# Fitting a small helical binder to a VapC toxin

How can a binder cover a surface where greasy side chains lie among acidic ones and exposed backbone? Burying the first is favorable, but polar groups stripped of water need new partners. Here that surface belongs to an archaeal VapC family toxin of a type II toxin-antitoxin system.

Target: MTMLFDASAIINLCSRGEVEKLEGYTSTLAIYEIGNAIWKQAYQRRKISIEEGIIALDVLYEILENLKKLEVGDPREVLKIAVDEGLTFYDASYLHLAVKNNLTFVTDDDKLYRTAEKYIRVLKSKEL

Starting binder, 77 residues: DDEELSEEEKKIIRKAEKLLKEIKKKAKNADDAGNRFKIPFYHNKIQLSYRKLSKKAKRKLRKLLEEAREYVDKLEQ

Predicted starting complex, target first:
Amino acid sequence: MTMLFDASAIINLCSRGEVEKLEGYTSTLAIYEIGNAIWKQAYQRRKISIEEGIIALDVLYEILENLKKLEVGDPREVLKIAVDEGLTFYDASYLHLAVKNNLTFVTDDDKLYRTAEKYIRVLKSKEL
Amino acid sequence: DDEELSEEEKKIIRKAEKLLKEIKKKAKNADDAGNRFKIPFYHNKIQLSYRKLSKKAKRKLRKLLEEAREYVDKLEQ
């Protein structure tokens, strides 16, 4: 079973110490979303120092190097999905990639999960 | 004998032992958000080194990794 992970699934698997389950694909967008998530922990929530955030980023970057990164597909199809389904362009980009490449989609975002079920096989990270 | 560890493999195992000690230290105050954040990431560092090792080195690292996993699992309780 070949899988595509969005940033939510990657972050949650890492937060549970389950990085061995991350095999397959993600989007080239993932590093930016993950970097922003770490920034939120360090800046907005003040839960970690910048030094601790760099430790986490180094781990996540190594994980991302072990995944195949797919570039954003057809932006017109992404926009259509986003508008039709009420998704952000970023979320629609992940769904588009999973559908276009016939990959099982792994996401922990509830709205994106429910939307993706209409198109392809979708799993939560805890189901792996 | 393919059971002897290379110097590089010995170094990796020593780093994993140090990471496990850090996990144990941080687990003494696992209610701290920073410690809760770091414990799974230190476990991840051990896990990522596992794939590169010989069979003998993997057996040694597996014991460390299993112990580290116990601390990560406790965070969900």

Structures and the effects of mutations are all inferred from computer predictions rather than measured. Each mutant is compared with the template, the best design so far. Mutations are always in the binder.

## 1. Q47R

Q: Q47, in helix 2, rests against target V19 and E20. Does Q47R make a better binder?

A: No, a worse one is predicted, with no reliable placement on the target. Arginine may fit poorly here despite the nearby acid. The starting design remains the template.

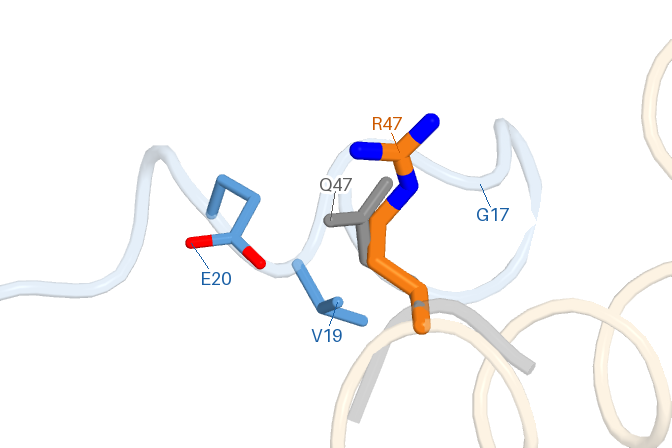
Q47R beside target G17, V19 and E20, with the old side chain gray, the new one orange and target residues blue. Only one of the repeated predictions is pictured each time, with dashes for its possible hydrogen bonds; the description keeps to bonds found in a majority of the models.

## 2. F41M

Q: F41, in helix 2, lies against target C14, A56, V59 and L60. Does F41M strengthen, weaken or preserve binding?

A: It strengthens it, by the computed estimate. M41 contacts target C14, I55 and A56, while binder H43 loses its packing against target G17. A flexible chain may suit this hydrophobic patch better than a rigid ring. This mutant becomes the template.

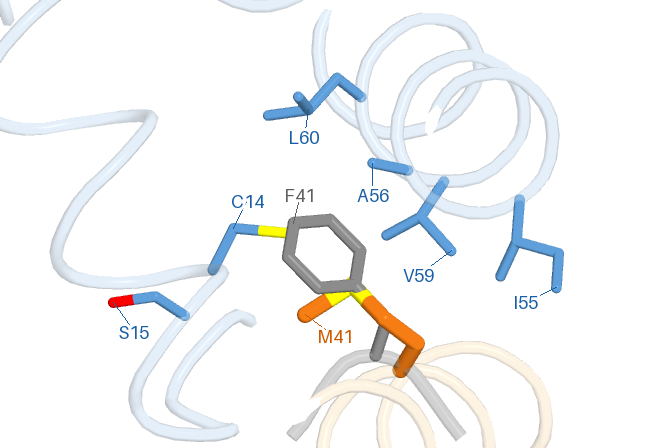
F41M among target C14, I55, A56, V59 and L60.

## 3. Y42S+Q47A+V72A

Q: In helix 2, Y42 contacts target I55, and Q47 target V19 and E20; V72, in helix 3, grazes target R16. Is the effect of Y42S+Q47A+V72A on affinity positive, negative or null?

A: Strongly negative, in the prediction. No dependable complex emerges. Shortening these side chains probably removes useful packing, though their effects cannot be separated.

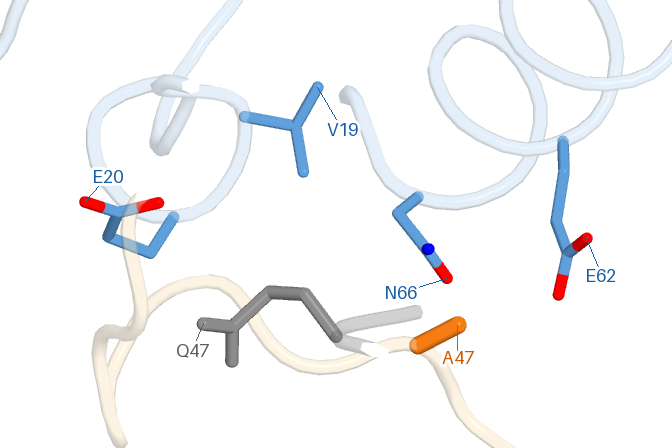
Q47A overlaid on the template's pose, near target V19 and E20.

## 4. P40F+R51V+V72D

Q: In helix 2, P40 brushes target C14 through G17, and R51 target V19, E20, L22 and N66; V72 skims target R16. Before it is ordered, does P40F+R51V+V72D hurt binding?

A: Yes, predicted binding suffers badly, and the binder's position is uncertain. Added bulk, a lost positive charge or an acid replacing a hydrophobic residue could each contribute.

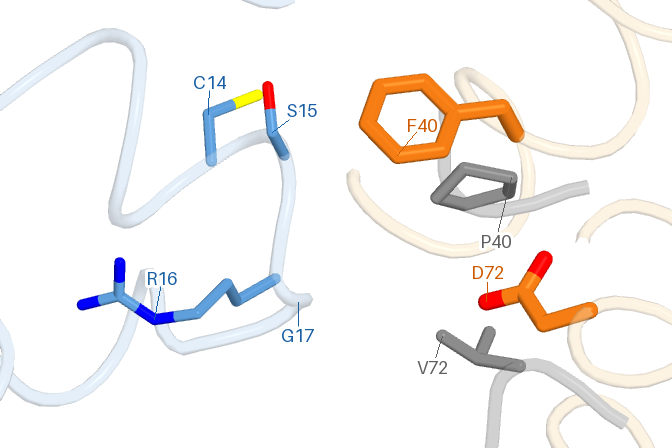
P40F and V72D near target C14, S15, R16 and G17.

## 5. Y42F+N44I+R69K

Q: Y42 contacts target I55. N44, in helix 2, hydrogen-bonds to the target's C14 backbone and meets its V19 and V59. R69, in helix 3, bonds to the target's G17 backbone and pairs with its E20. Could Y42F+N44I+R69K weaken the interaction?

A: Yes, it is expected to weaken it greatly. No convincing pose results. Isoleucine cannot make asparagine's side-chain hydrogen bond and lysine offers fewer donors than arginine, but no single cause is isolated.

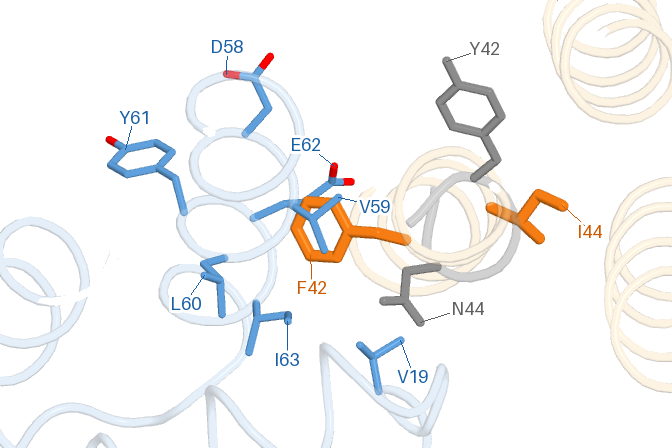
N44I and Y42F overlaid on the template's pose, near target V19, V59 and I63.

## 6. N44M

Q: N44 bonds to the target's C14 backbone beside its V19 and V59. Does N44M alone make a better binder?

A: No, a far worse one is predicted, without a trustworthy pose. Methionine could suit the valines, so the result suggests that asparagine's hydrogen bond, compact size or both matter more.

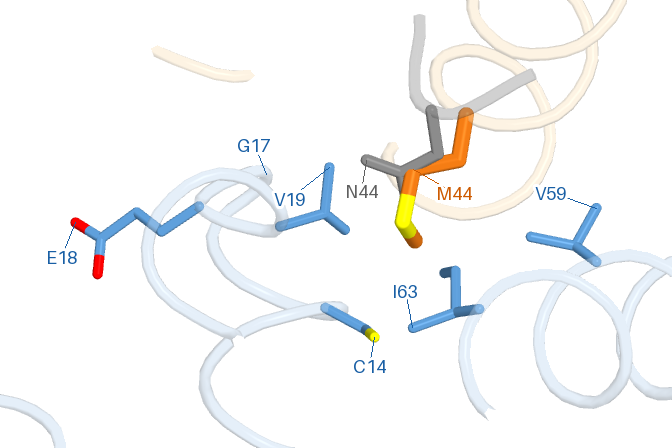
N44M near target C14, G17, V19 and V59.

## 7. M41F+K45Y+R51A

Q: Along helix 2, M41 contacts target C14, I55 and A56, K45 meets target V59, and R51 brushes target V19, E20, L22 and N66. What is the best estimate for M41F+K45Y+R51A: stronger, weaker or preserved binding?

A: Much weaker, as modelled. F41 regains its original contacts, Y45 still meets target V59, and A51 has no steady partner; contacts also shift around binder A33, F37 and K38. Undoing F41M probably costs something, and the other mutations may add to the loss.

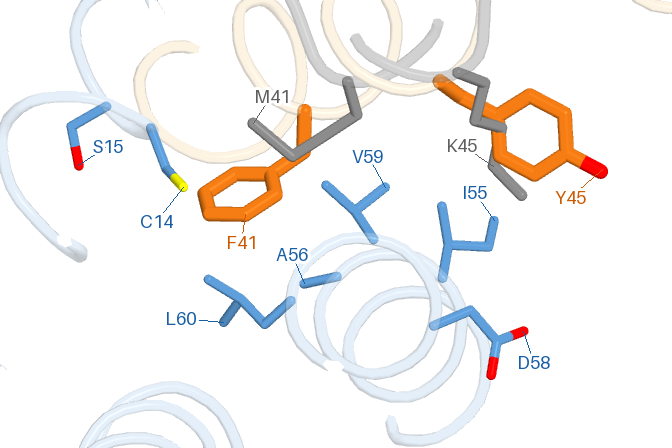
M41F and K45Y near target C14, I55, A56, V59 and L60.

## 8. N44H+Q47R+R69F

Q: N44 bonds to the target's C14 backbone, Q47 contacts its V19 and E20, and R69 holds its G17 backbone and E20. Is the effect of N44H+Q47R+R69F on affinity positive, negative or null?

A: The computed effect is strongly negative, with no reliable pose. Q47R was already unfavorable alone, and disturbing the backbone hydrogen bonds plausibly compounds it.

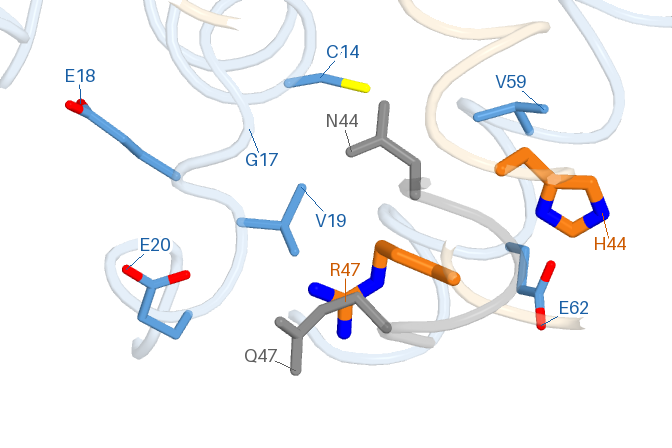
N44H and Q47R near target C14, G17, V19 and E20.

## 9. H43K

Q: H43, in helix 2, hydrogen-bonds to the target's G17 backbone. Before H43K goes on the order sheet, does it hurt binding?

A: No, it is predicted to help. K43 keeps that bond, nestles against target G17 and adds a salt bridge to target E20, although binder K38 loses contact with target E52. Lysine's reach and charge probably explain the gain. This mutant becomes the template.

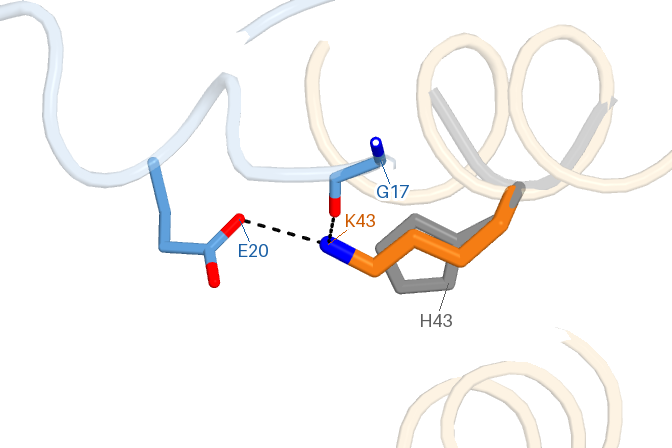
H43K beside target G17 and E20.

## 10. K43Q

Q: K43 engages the target's G17 backbone and E20. Could K43Q weaken the interaction?

A: Yes, the prediction is that it does. Q43 only grazes target G17. The shorter, neutral glutamine loses the hydrogen bond and salt bridge, which likely accounts for the drop.

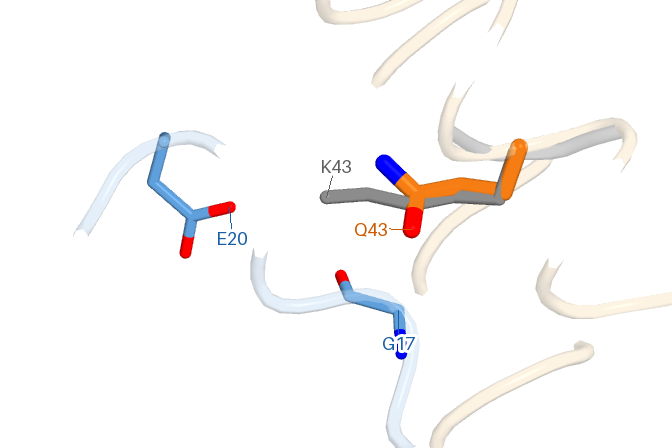
K43Q beside target G17 and E20.

## 11. S54P

Q: S54 sits in a loop with no steady target contact. Does S54P make a better binder?

A: No, predicted binding is about the same. P54 also has no partner, while binder K38 regains contact with target E52. The loop seems to tolerate proline, but the template keeps serine.

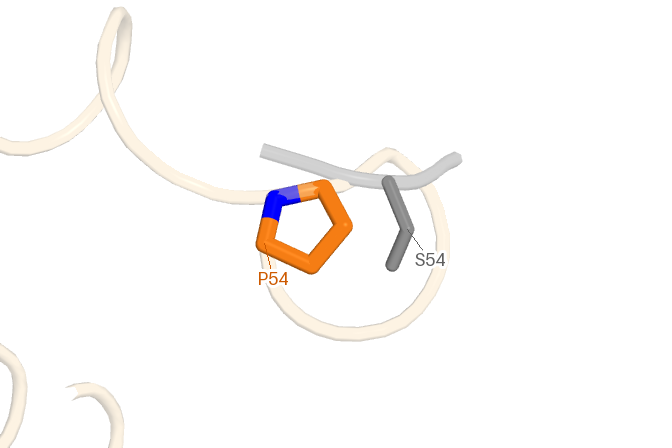
S54P, with no target residue close enough to draw.

## 12. F37Y+K43E+N44T

Q: F37, in helix 2, lies against target I48, E52 and A56. K43 engages target G17 and E20, and N44 bonds to the target's C14 backbone. Does F37Y+K43E+N44T strengthen, weaken or preserve binding?

A: It weakens it sharply, by the computed estimate, leaving no dependable pose. E43 may repel target E20, threonine may fall short of the backbone, and tyrosine's hydroxyl may fit poorly; none is tested alone.

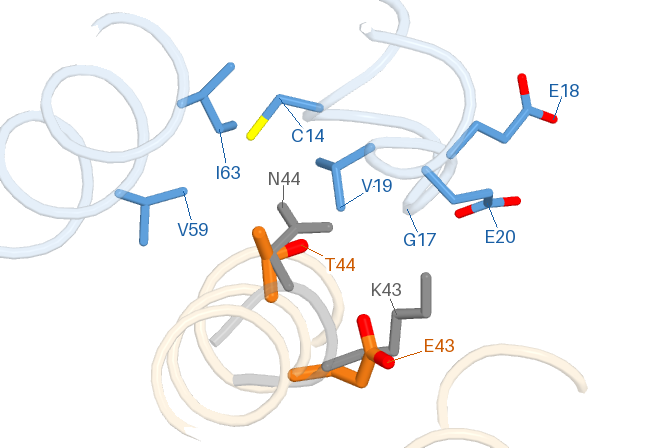
N44T and K43E near target C14, G17, V19 and E20.

## 13. K43V

Q: K43 links the target's G17 backbone and E20. Is the effect of K43V on affinity positive, negative or null?

A: Negative, as modelled. V43 merely skims target G17, though binder K38 again meets target E52. Like glutamine, valine apparently lacks the reach and charge to replace lysine.

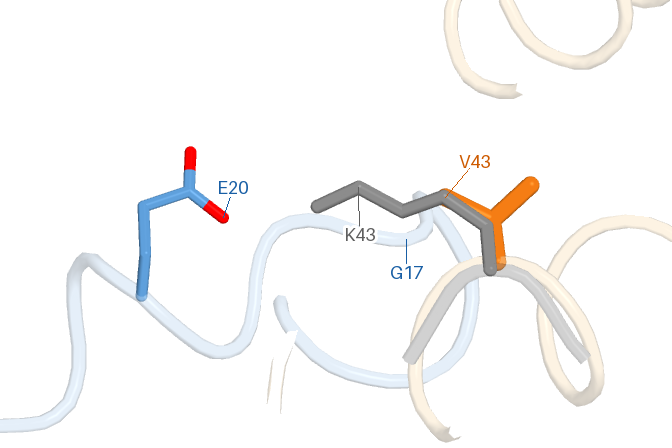
K43V beside target G17 and E20.

## 14. R51K

Q: R51 now lightly touches target E20, L22 and E23. Before it is ordered, does R51K hurt binding?

A: No, it is predicted to be essentially neutral. K51 has no lasting contact, and binder K38 regains target E52. Arginine's glancing contacts seem to add little. The template is unchanged.

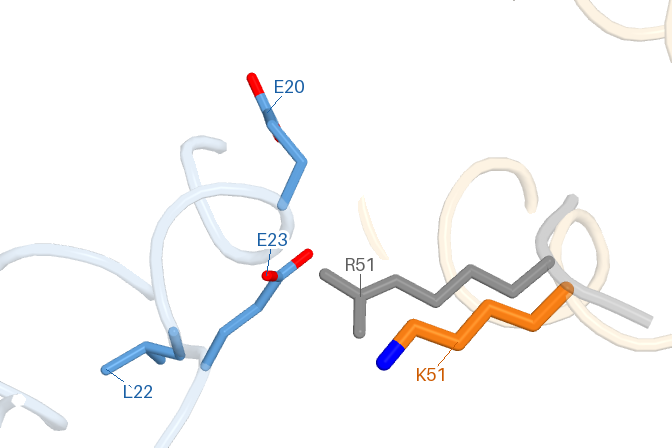
R51K near target E20, L22 and E23.

## 15. R69Y

Q: R69 hydrogen-bonds to the target's R16 and G17 backbone and forms a salt bridge with its E20. Could R69Y weaken the interaction?

A: Yes, it is expected to. Y69 makes no steady target contact. A neutral ring presumably cannot replace a guanidinium group that serves backbone and acid together.

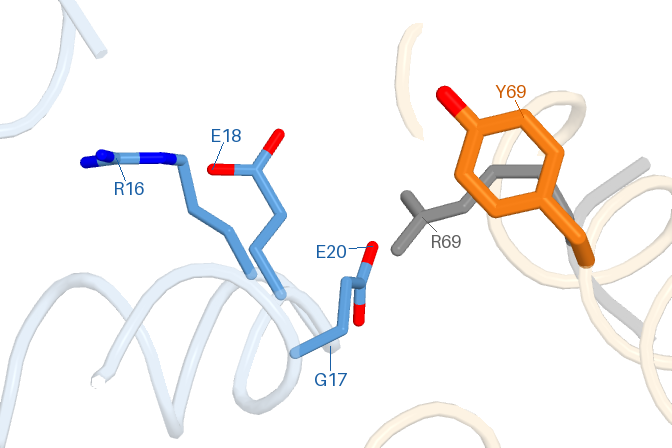
R69Y near target R16, G17, E18 and E20.

## 16. K18A

Q: K18, in helix 1, has no lasting target contact. Does K18A make a better binder?

A: No, it is hardly different in the prediction. A18 has no partner either, as suits a position outside the interface. The template keeps lysine.

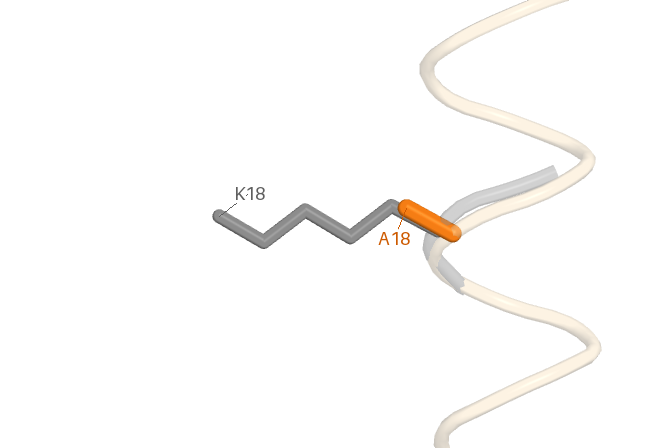
K18A, with no target residue close enough to draw.

## 17. K21E+G34S+A57G

Q: G34, in helix 2, grazes target E52, while K21 in helix 1 and A57 in helix 3 lack steady target contacts. Does K21E+G34S+A57G strengthen, weaken or preserve binding?

A: It strengthens it, by the computed estimate. S34 hydrogen-bonds to target E52, while E21 and G57 stay out of contact. The new bond is the likeliest reason, but G34S is not tested alone. All three mutations enter the template.

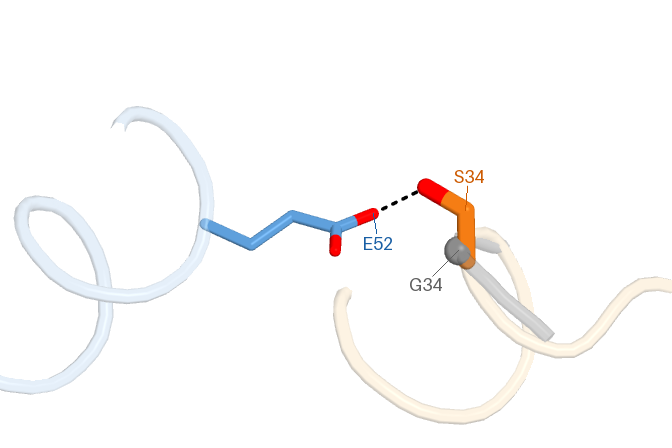
G34S beside target E52.

## What this target wants from a binder

The best design carries K21E+G34S+F41M+H43K+A57G. It has a confidently modelled interface and is predicted to bind far better than the starting design.

Final binder: DDEELSEEEKKIIRKAEKLLEEIKKKAKNADDASNRFKIPMYKNKIQLSYRKLSKKGKRKLRKLLEEAREYVDKLEQ

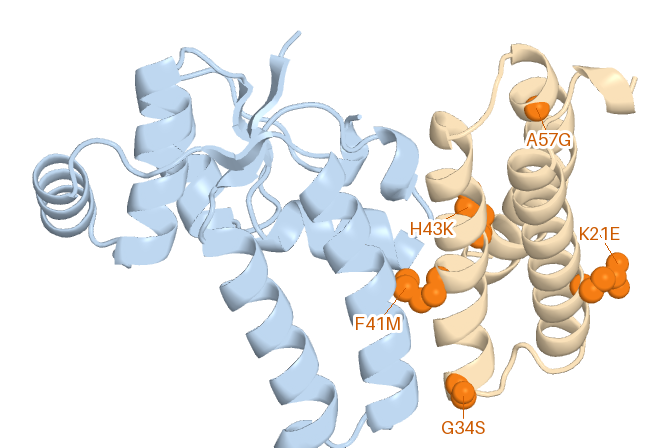
The final complex, with the target pale blue, the binder pale orange and side chains that differ from the start as orange spheres.

The predictions favor a hydrophobic stripe on binder helix 2: F37 against target I48 and A56, methionine rather than phenylalanine at 41 against target C14, I55 and A56, and L48 against target V19, V59 and I63. The cases for F37 and L48 rest mainly on their contacts.

Beside that stripe, they favor polar partners for the target's backbone: compact N44 for target C14, and long, positive K43 and R69, which both reach target G17 and E20. Binder Q47 covers target V19 and E20. At the edges, binder S34 bonds to target E52 and binder K52 pairs with target E62, though neither contribution is isolated.

The predictions argue against methionine at 44, arginine at 47, glutamine or valine at 43, and tyrosine at 69. Every mutant that replaces N44 fares far worse. Binder positions 18, 51 and 54 tolerate the single mutations tried but show no predicted gain.